Nanobody variants against a TRM112-like protein

The target was the multifunctional methyltransferase subunit TRM112-like protein from Culicomorpha.

Target sequence: MKVKEVSGNREAVKMKLLTYNFLTSKCIRGVKVGYPLKLHVQEKKEVQAEFSPEFITKTLPRLEWPAIYAAAQVMNCSENLPQELSESMTQDQDFLKQVHHVLLEIDIVKGNLECPETGRLFPITDGIPNMLLNEHEV

Starting nanobody, numbered sequentially along the chain: DVQLVESGGGLVQPGGSLRLSCVASGFQLVLFVMGWVRQAPGKGLEWVSEIDPRGDTDYADSVKGRFAISRDNAKNTLYLQMNRLKPEDTAVYYCARGEFLRDDYKYAGQGTQVTVSS

Predicted complex (target, then binder):
């Protein structure tokens, strides 16, 4: 049984690779896979986020690593990332810090997410992807 | 400004059905884990259901098989279809927004009252 608590206001969340990992276009009528979305970056910005090795360790198994690695290549930030993950890497604090940086410390300010099946574009403006669909698309 | 506005509550007899709606403004609900929580009179908050950006759903054991969470990404609206309602489902129901992979919700609306009684 899950127990959830409700807490206060949050500021708008800017698009990061952690967000990207979970976005799909499967909600479009007729789309079967819709993942990974193709990432097109026009503008990015380095930001700081508080490092939590516990959070990164819990997050790693929920990532689609091939999609993250490919997106990191697009973002020009894959230099110190392994192409494949191994279990022992969760014990490496330098690795956890690099994943933290790649997932959480780069805002994607402008660009597009593209459905891999239909080519439908979802623009990213001011760090916010517009994932809303028209009525005829659902 | 982030807003969540719940509607669709009311008085219903045991065994009846209701469909709750939650219209979101100021953000796109598909980008977040969205959920329903409820608070019965004199009780704490109880998690009911959630849907994540991938469309995966989960339910509390007490409602599994009777309630269905869904969303309409064109209308930016979250739904809770409640079937085979019982008196113990009586509560204020809140639509809530969370972050994926965190175990808390950050925003909730004002709530909508559901009363199940003869």
């Amino acid at each position: 049984m899950k127990v959830k608590e409700v807490s206060g206001n949050r500021e708008a969340v800017k698009m990061k690779l952690l967000t990207y990992n979970f976005l799909t276009s499967k909600c479009i009528r007729g789309v079967k896979v819709g993942y990974p979305l193709k990432l097109h970056v026009q503008e990015k910005k380095e930001v700081q986020a508080e490092f939590s090795p516990e959070f990164i360790t819990k997050t790693l198994p929920r990532l689609e690593w091939p999609a993250i690695y490919a997106a990191a290549q697009v973002m020009n930030c894959s230099e110190n990332l392994p192409q494949e993950l191994s279990e022992s890497m969760t014990q490496d604090q330098d690795f956890l810090k690099q994943v933290h940086h790649v997932l959480l410390e780069i805002d994607i300010v402008k660009g597009n997410l593209e459905c891999p099946e239909t080519g439908r574009l979802f623009p990213i403006t001011d760090g916010i992807p517009n994932m809303l669909l028209n009525e005829h698309e659902v | 400004d982030v807003q969540l506005v719940e509607s669709g509550g009311g008085l219903v007899q045991p065994g009846g059905s209701l469909r709750l709606s939650c219209v979101a403004s100021g953000f796109q609900l598909v980008l977040f884990v969205m959920g329903w929580v409820r608070q019965a009179p004199g009780k704490g908050l109880e998690w009911v259901s959630e849907i994540d950006p991938r469309g995966d759903t989960d339910y509390a054991d007490s409602v599994k098989g009777r309630f269905a969470i869904s969303r309409d990404n064109a209308k930016n609206t979250l739904y809770l279809q409640m079937n085979r309602l019982k008196p113990e489902d009586t509560a204020v129901y809140y639509c809530a927004r969370g972050e994926f992979l965190r175990d808390d919700y950050k925003y909730a609306g004002q709530g909508t009252q559901v009363t199940v009684s003869s």

All structures and binding outcomes here were predicted by computation, and none was measured.

Trial 1. Leu101Met replaced a binder leucine that lay against the target's helical residues Phe55, Thr59 and Arg62. It did essentially nothing to predicted binding, so the starting design remained the baseline. Methionine only grazed those residues and Lys58, a looser fit perhaps offset by a new salt bridge from binder Arg54 to target Glu64.

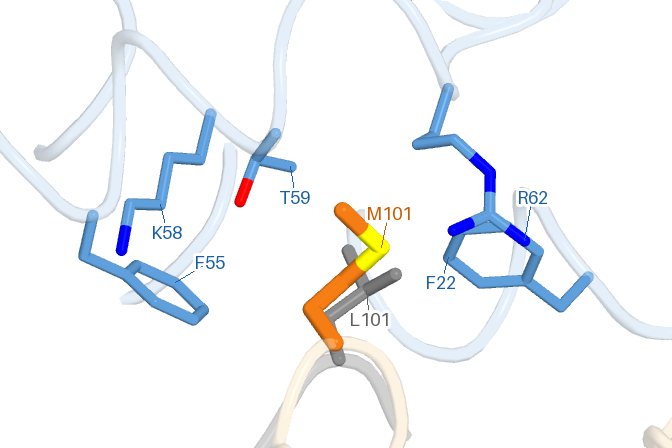
Leu101Met, with the old side chain gray, the new one orange, and target Phe22, Phe55, Lys58, Thr59 and Arg62 blue. Dashes in these pictures mark polar contacts in a single prediction; the description keeps to bonds found in a majority of the models.

Trial 2. Leu31Phe+Arg102Pro changed a leucine touching the target's loop residues Leu23, Pro129 and Met131, and an arginine touching its Phe55. Predicted affinity decreased, and the pair was dropped. The variant could not be placed reliably on the target. Crowding by the ring and backbone restriction by proline were both plausible causes.

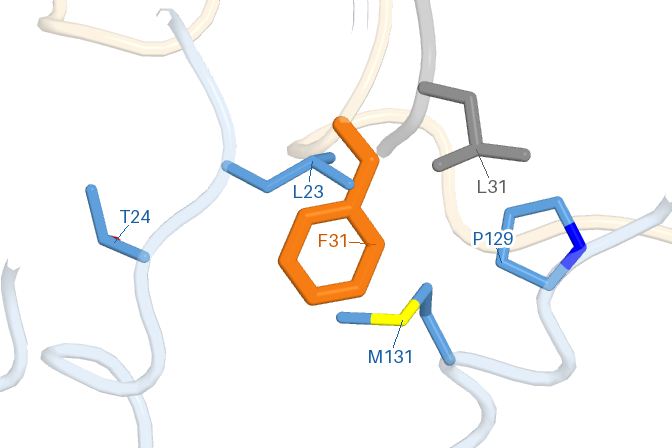
Leu31Phe beside target Leu23, Thr24, Pro129 and Met131.

Trial 3. Arg102Ile changed only the arginine resting on target Phe55. Against the baseline, it likely tied on modelled binding and was not kept. Isoleucine maintained the contact, suggesting that a hydrocarbon surface served as well there as a positively charged side chain.

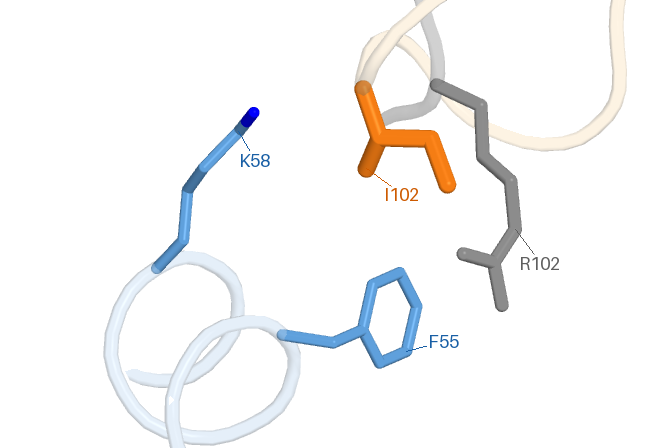
Arg102Ile near target Phe55 and Lys58.

Trial 4. Arg102Asp reversed the charge of that same neighbor of target Phe55. The swap boosted predicted binding and gave a new baseline. Aspartate had no consistent partner, though binder Arg54 gained a backbone hydrogen bond to target Lys26. Since neutral isoleucine had only tied, the negative charge may have suited this lysine- and arginine-bearing face.

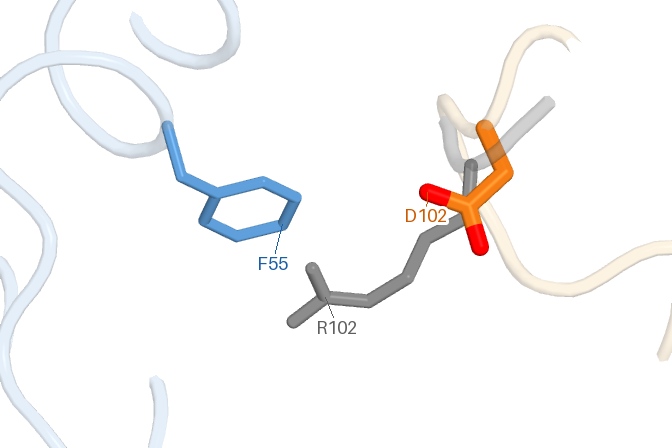
Arg102Asp with target Phe55.

Trial 5. Lys106Asp replaced a lysine that skimmed target Val6 and Ser7. Its computed effect on binding was essentially nil, and the baseline stood. Aspartate merely brushed Val6, apparently finding no use for its charge, and the bond from binder Arg54 to target Lys26 disappeared.

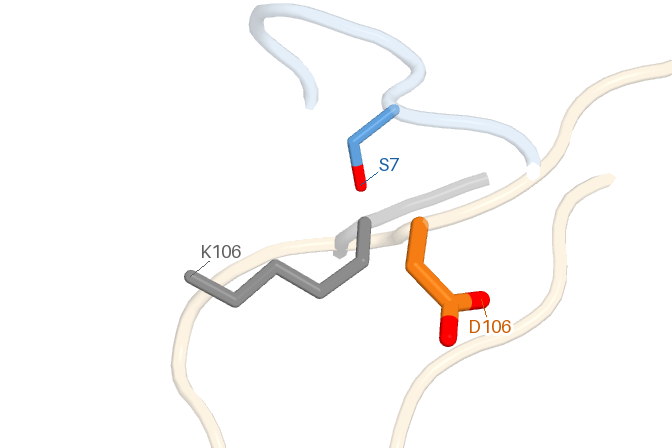
Lys106Asp near target Ser7.

Trial 6. Phe32Tyr+Phe100Ile changed two binder rings, the first without a stable contact and the second against target Phe22. Predicted affinity increased, and both edits were carried forward. Tyr32 lightly touched target Val13, Ile100 met target Thr19 and Phe22, and binder Arg54 paired with target Glu64. The branched side chain may have fitted that helix better, but neither edit was tested alone.

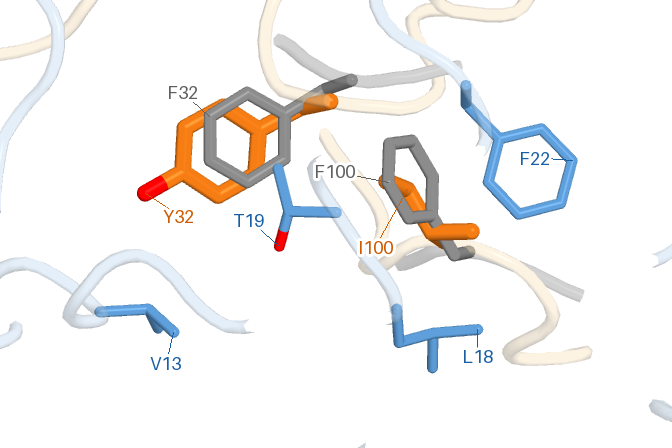
Phe32Tyr+Phe100Ile among target Val13, Leu18, Thr19 and Phe22.

Trial 7. Leu101Pro removed a leucine now nestled among target Phe22, Phe55, Thr59 and Arg62. It likely lost to the baseline on modelled binding and was discarded. Of that packing, proline retained only Phe55, and a backbone hydrogen bond to Arg62 apparently could not compensate for its shorter reach.

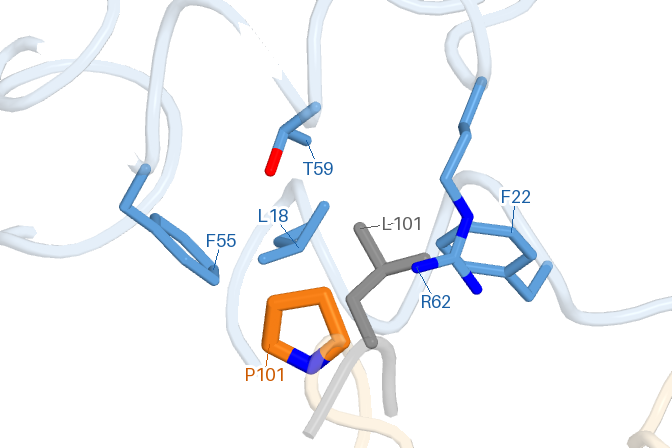
Leu101Pro facing target Phe22, Phe55, Thr59 and Arg62.

Trial 8. Lys106Asp was tried on the current baseline, where the lysine leaned on target Val6. The change strengthened predicted binding and was kept. Asp106 and binder Glu99 both formed salt bridges with target Arg10, while binder Asp102 formed one with target Lys4. Unlike in trial 5, the acid found a partner, possibly because the edits at 32 and 100 had shifted how the binder's loop sat.

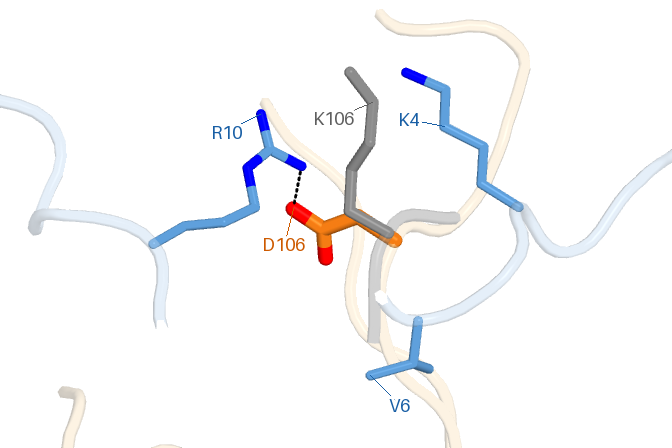
Lys106Asp beside target Lys4, Val6 and Arg10.

Trial 9. Gln28Trp+Arg54Asn altered two polar residues. Gln28 had hydrogen-bonded to the target backbone at Pro129, Met131 and Leu132. Arg54 had bonded to it at Asn21, Phe22 and Arg62, besides pairing with target Glu64. The edits sharply reduced predicted binding and were dropped. No dependable bound arrangement emerged. Bulky tryptophan and short asparagine probably could not reproduce those networks, though their separate effects remained unknown.

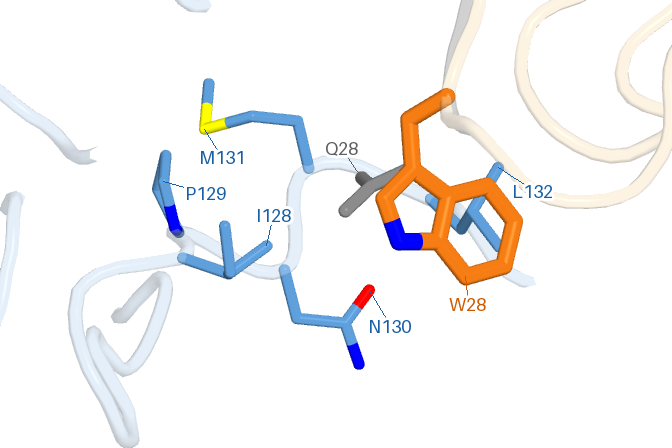
Gln28Trp, with the variant laid onto the earlier design's pose, beside target Pro129, Asn130, Met131 and Leu132.

Trial 10. Leu101Met returned, with the leucine now contacting target Phe22, Phe55, Thr59 and Arg62, and its backbone bonding to target Lys58. Computed affinity rose, making this the baseline. Methionine settled against all of them, including Lys58. Its longer, flexible chain seemed to fill the patch in this background, having only skimmed it in trial 1.

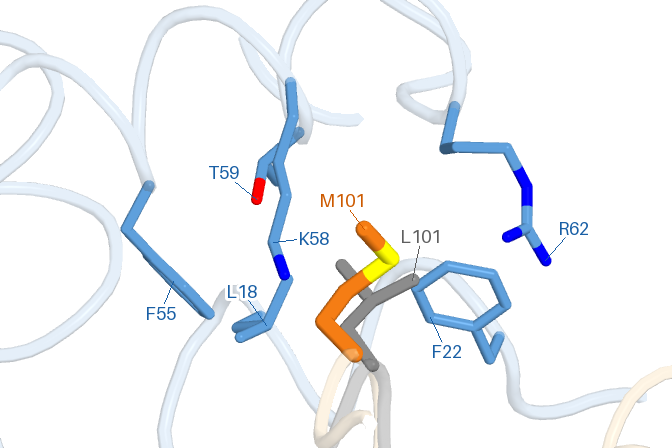
Leu101Met amid target Phe22, Phe55, Lys58, Thr59 and Arg62.

Trial 11. Arg54Tyr+Tyr107Thr replaced the arginine engaging target Phe22 and Glu64 and a tyrosine lying on target Val6. The pair lost heavily on predicted binding and was rejected. Tyr54 hydrogen-bonded to target Asn21 and touched Phe22 and Arg62, but the Glu64 salt bridge was gone, and Thr107 hardly reached Val6. Binder Gln28, Val30 and Leu31 also shed contacts, suggesting a shifted fit that gains elsewhere did not repay. Either edit could have been responsible.

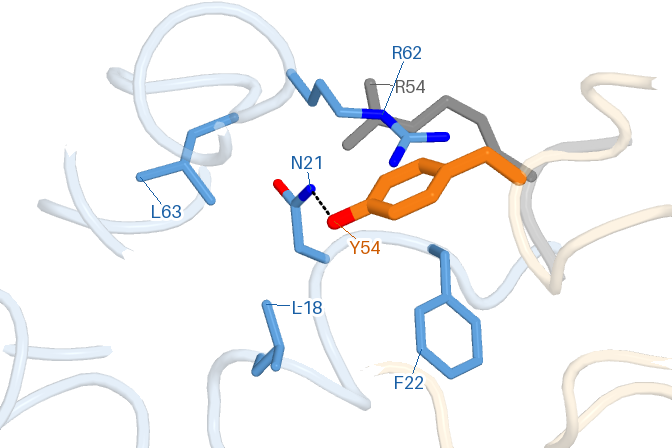
Arg54Tyr, with the old binder laid onto the new pose, near target Asn21, Phe22 and Arg62.

Trial 12. Asp104Glu lengthened a binder acid that sat against target Lys4. Swapped into the baseline, it left expected binding about the same and was not retained. Glutamate also reached target Lys2 but formed no salt bridge with either lysine, which may explain why the extra length added little.

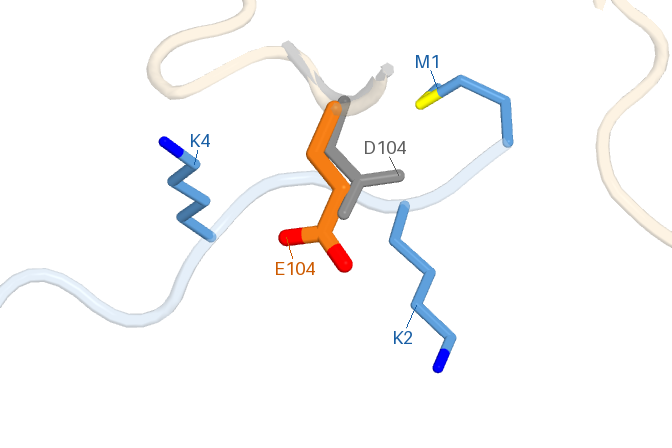
Asp104Glu alongside target Met1, Lys2 and Lys4.

Trial 13. Glu99Trp removed a glutamate paired with target Arg10. It reduced predicted binding, so glutamate stayed. Tryptophan lodged against target Leu18 and Phe55, but the Arg10 bridge was lost, as was one between binder Asp52 and target Arg62. Those charge pairs were probably worth more than the new packing and the hydrogen bonds gained elsewhere.

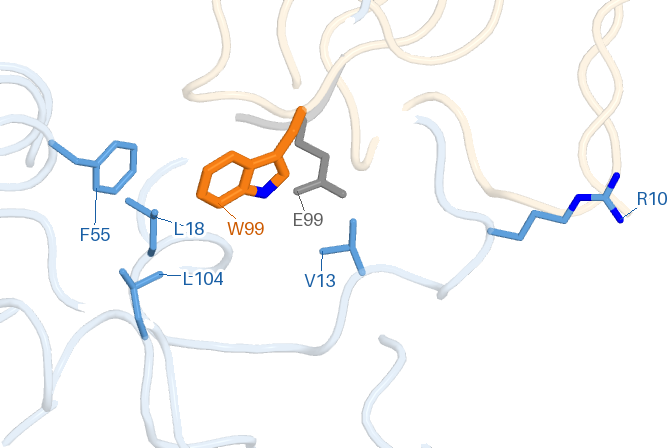
Glu99Trp with target Arg10, Val13, Leu18 and Phe55.

Trial 14. Ile100Val trimmed the side chain touching target Thr19 and Phe22. Modelled affinity held, and the baseline was unchanged. Valine kept Phe22 and traded Thr19 for target Leu18, seemingly an even exchange along the helix.

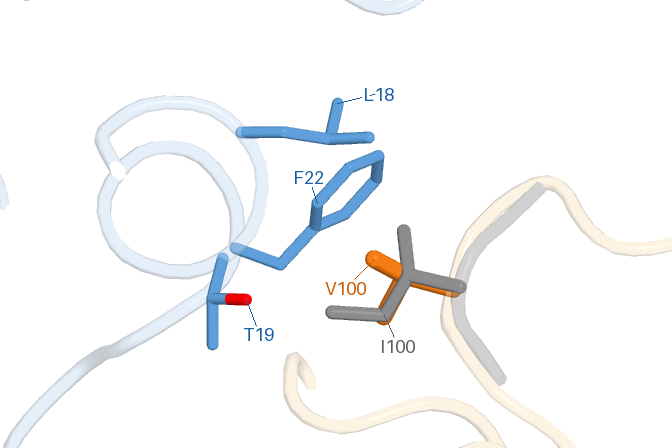
Ile100Val against target Leu18, Thr19 and Phe22.

Trial 15. Asp106Gly deleted the other side chain bridging to target Arg10. It likely lost to the baseline on computed binding and was set aside. Glycine made only glancing contact with target Lys4 and Glu5. The missing charge pair was the simplest explanation, though a floppier loop may have contributed.

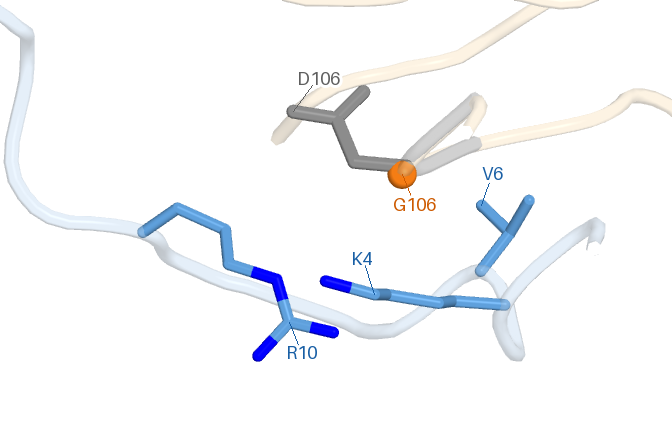
Asp106Gly near target Lys4, Val6 and Arg10.

Trial 16. Ile100Val+Met101Gly shortened neighbors that together covered target Thr19, Phe22, Phe55, Lys58, Thr59 and Arg62. The change severely impaired predicted binding and was dropped. Valine held only Phe22, and glycine scarcely met Phe55 and Arg62. Because Ile100Val alone had been neutral, losing methionine's packing was the likely main cause.

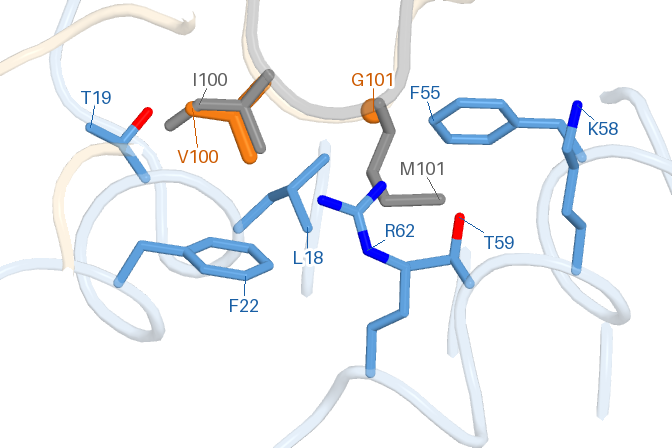
Ile100Val+Met101Gly opposite target Thr19, Phe22, Phe55, Lys58, Thr59 and Arg62.

Trial 17. Ile100Leu moved the branch point of the side chain on target Thr19 and Phe22. It made essentially no difference to predicted binding, so isoleucine stayed. Leucine kept both contacts and added target Leu18, suggesting that this spot accepted several aliphatic shapes about equally.

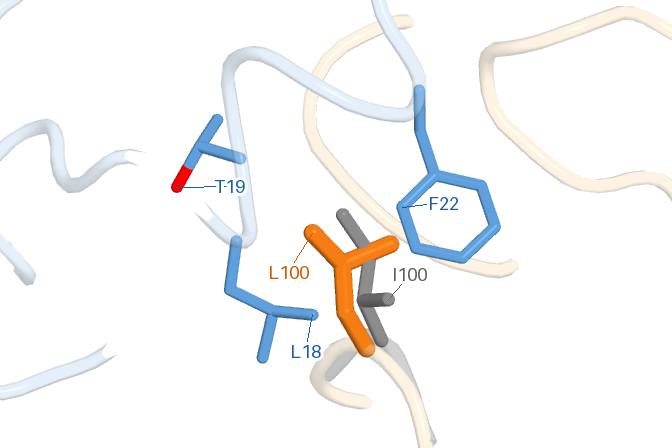
Ile100Leu beside target Leu18, Thr19 and Phe22.

The best design overall was the baseline from trial 10, carrying Phe32Tyr+Phe100Ile+Leu101Met+Arg102Asp+Lys106Asp. It was predicted to bind far better than the start, with a confidently modelled interface.

Final sequence: DVQLVESGGGLVQPGGSLRLSCVASGFQLVLYVMGWVRQAPGKGLEWVSEIDPRGDTDYADSVKGRFAISRDNAKNTLYLQMNRLKPEDTAVYYCARGEIMDDDYDYAGQGTQVTVSS

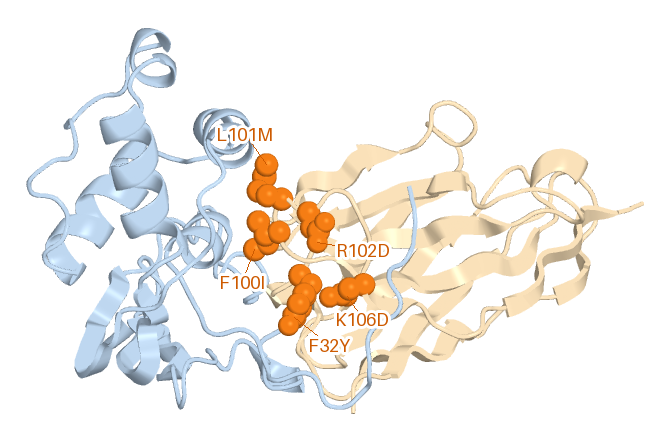
The final complex, with the target pale blue, the binder pale orange and side chains that differ from the start as orange spheres.

Against the target's helices, the predictions favored nonpolar binder side chains: isoleucine, valine or leucine at 100 on target Phe22, and methionine at 101 spanning Phe22, Phe55 and their neighbors. Facing the target's basic N-terminal loop, they favored acids, with binder 99 and 106 pairing with target Arg10 and binder 102 with target Lys4. They also favored keeping binder Gln28, which hydrogen-bonded to the target's loop backbone, and binder Arg54, which paired with target Glu64, although both were changed only in double edits.

The predictions argued against proline or glycine at 101, removing the acids at 99 or 106, and the paired edits tried at 31 and 102, 28 and 54, and 54 and 107. Context mattered too: Leu101Met and Lys106Asp each tied at first and improved predicted binding only after other positions had changed.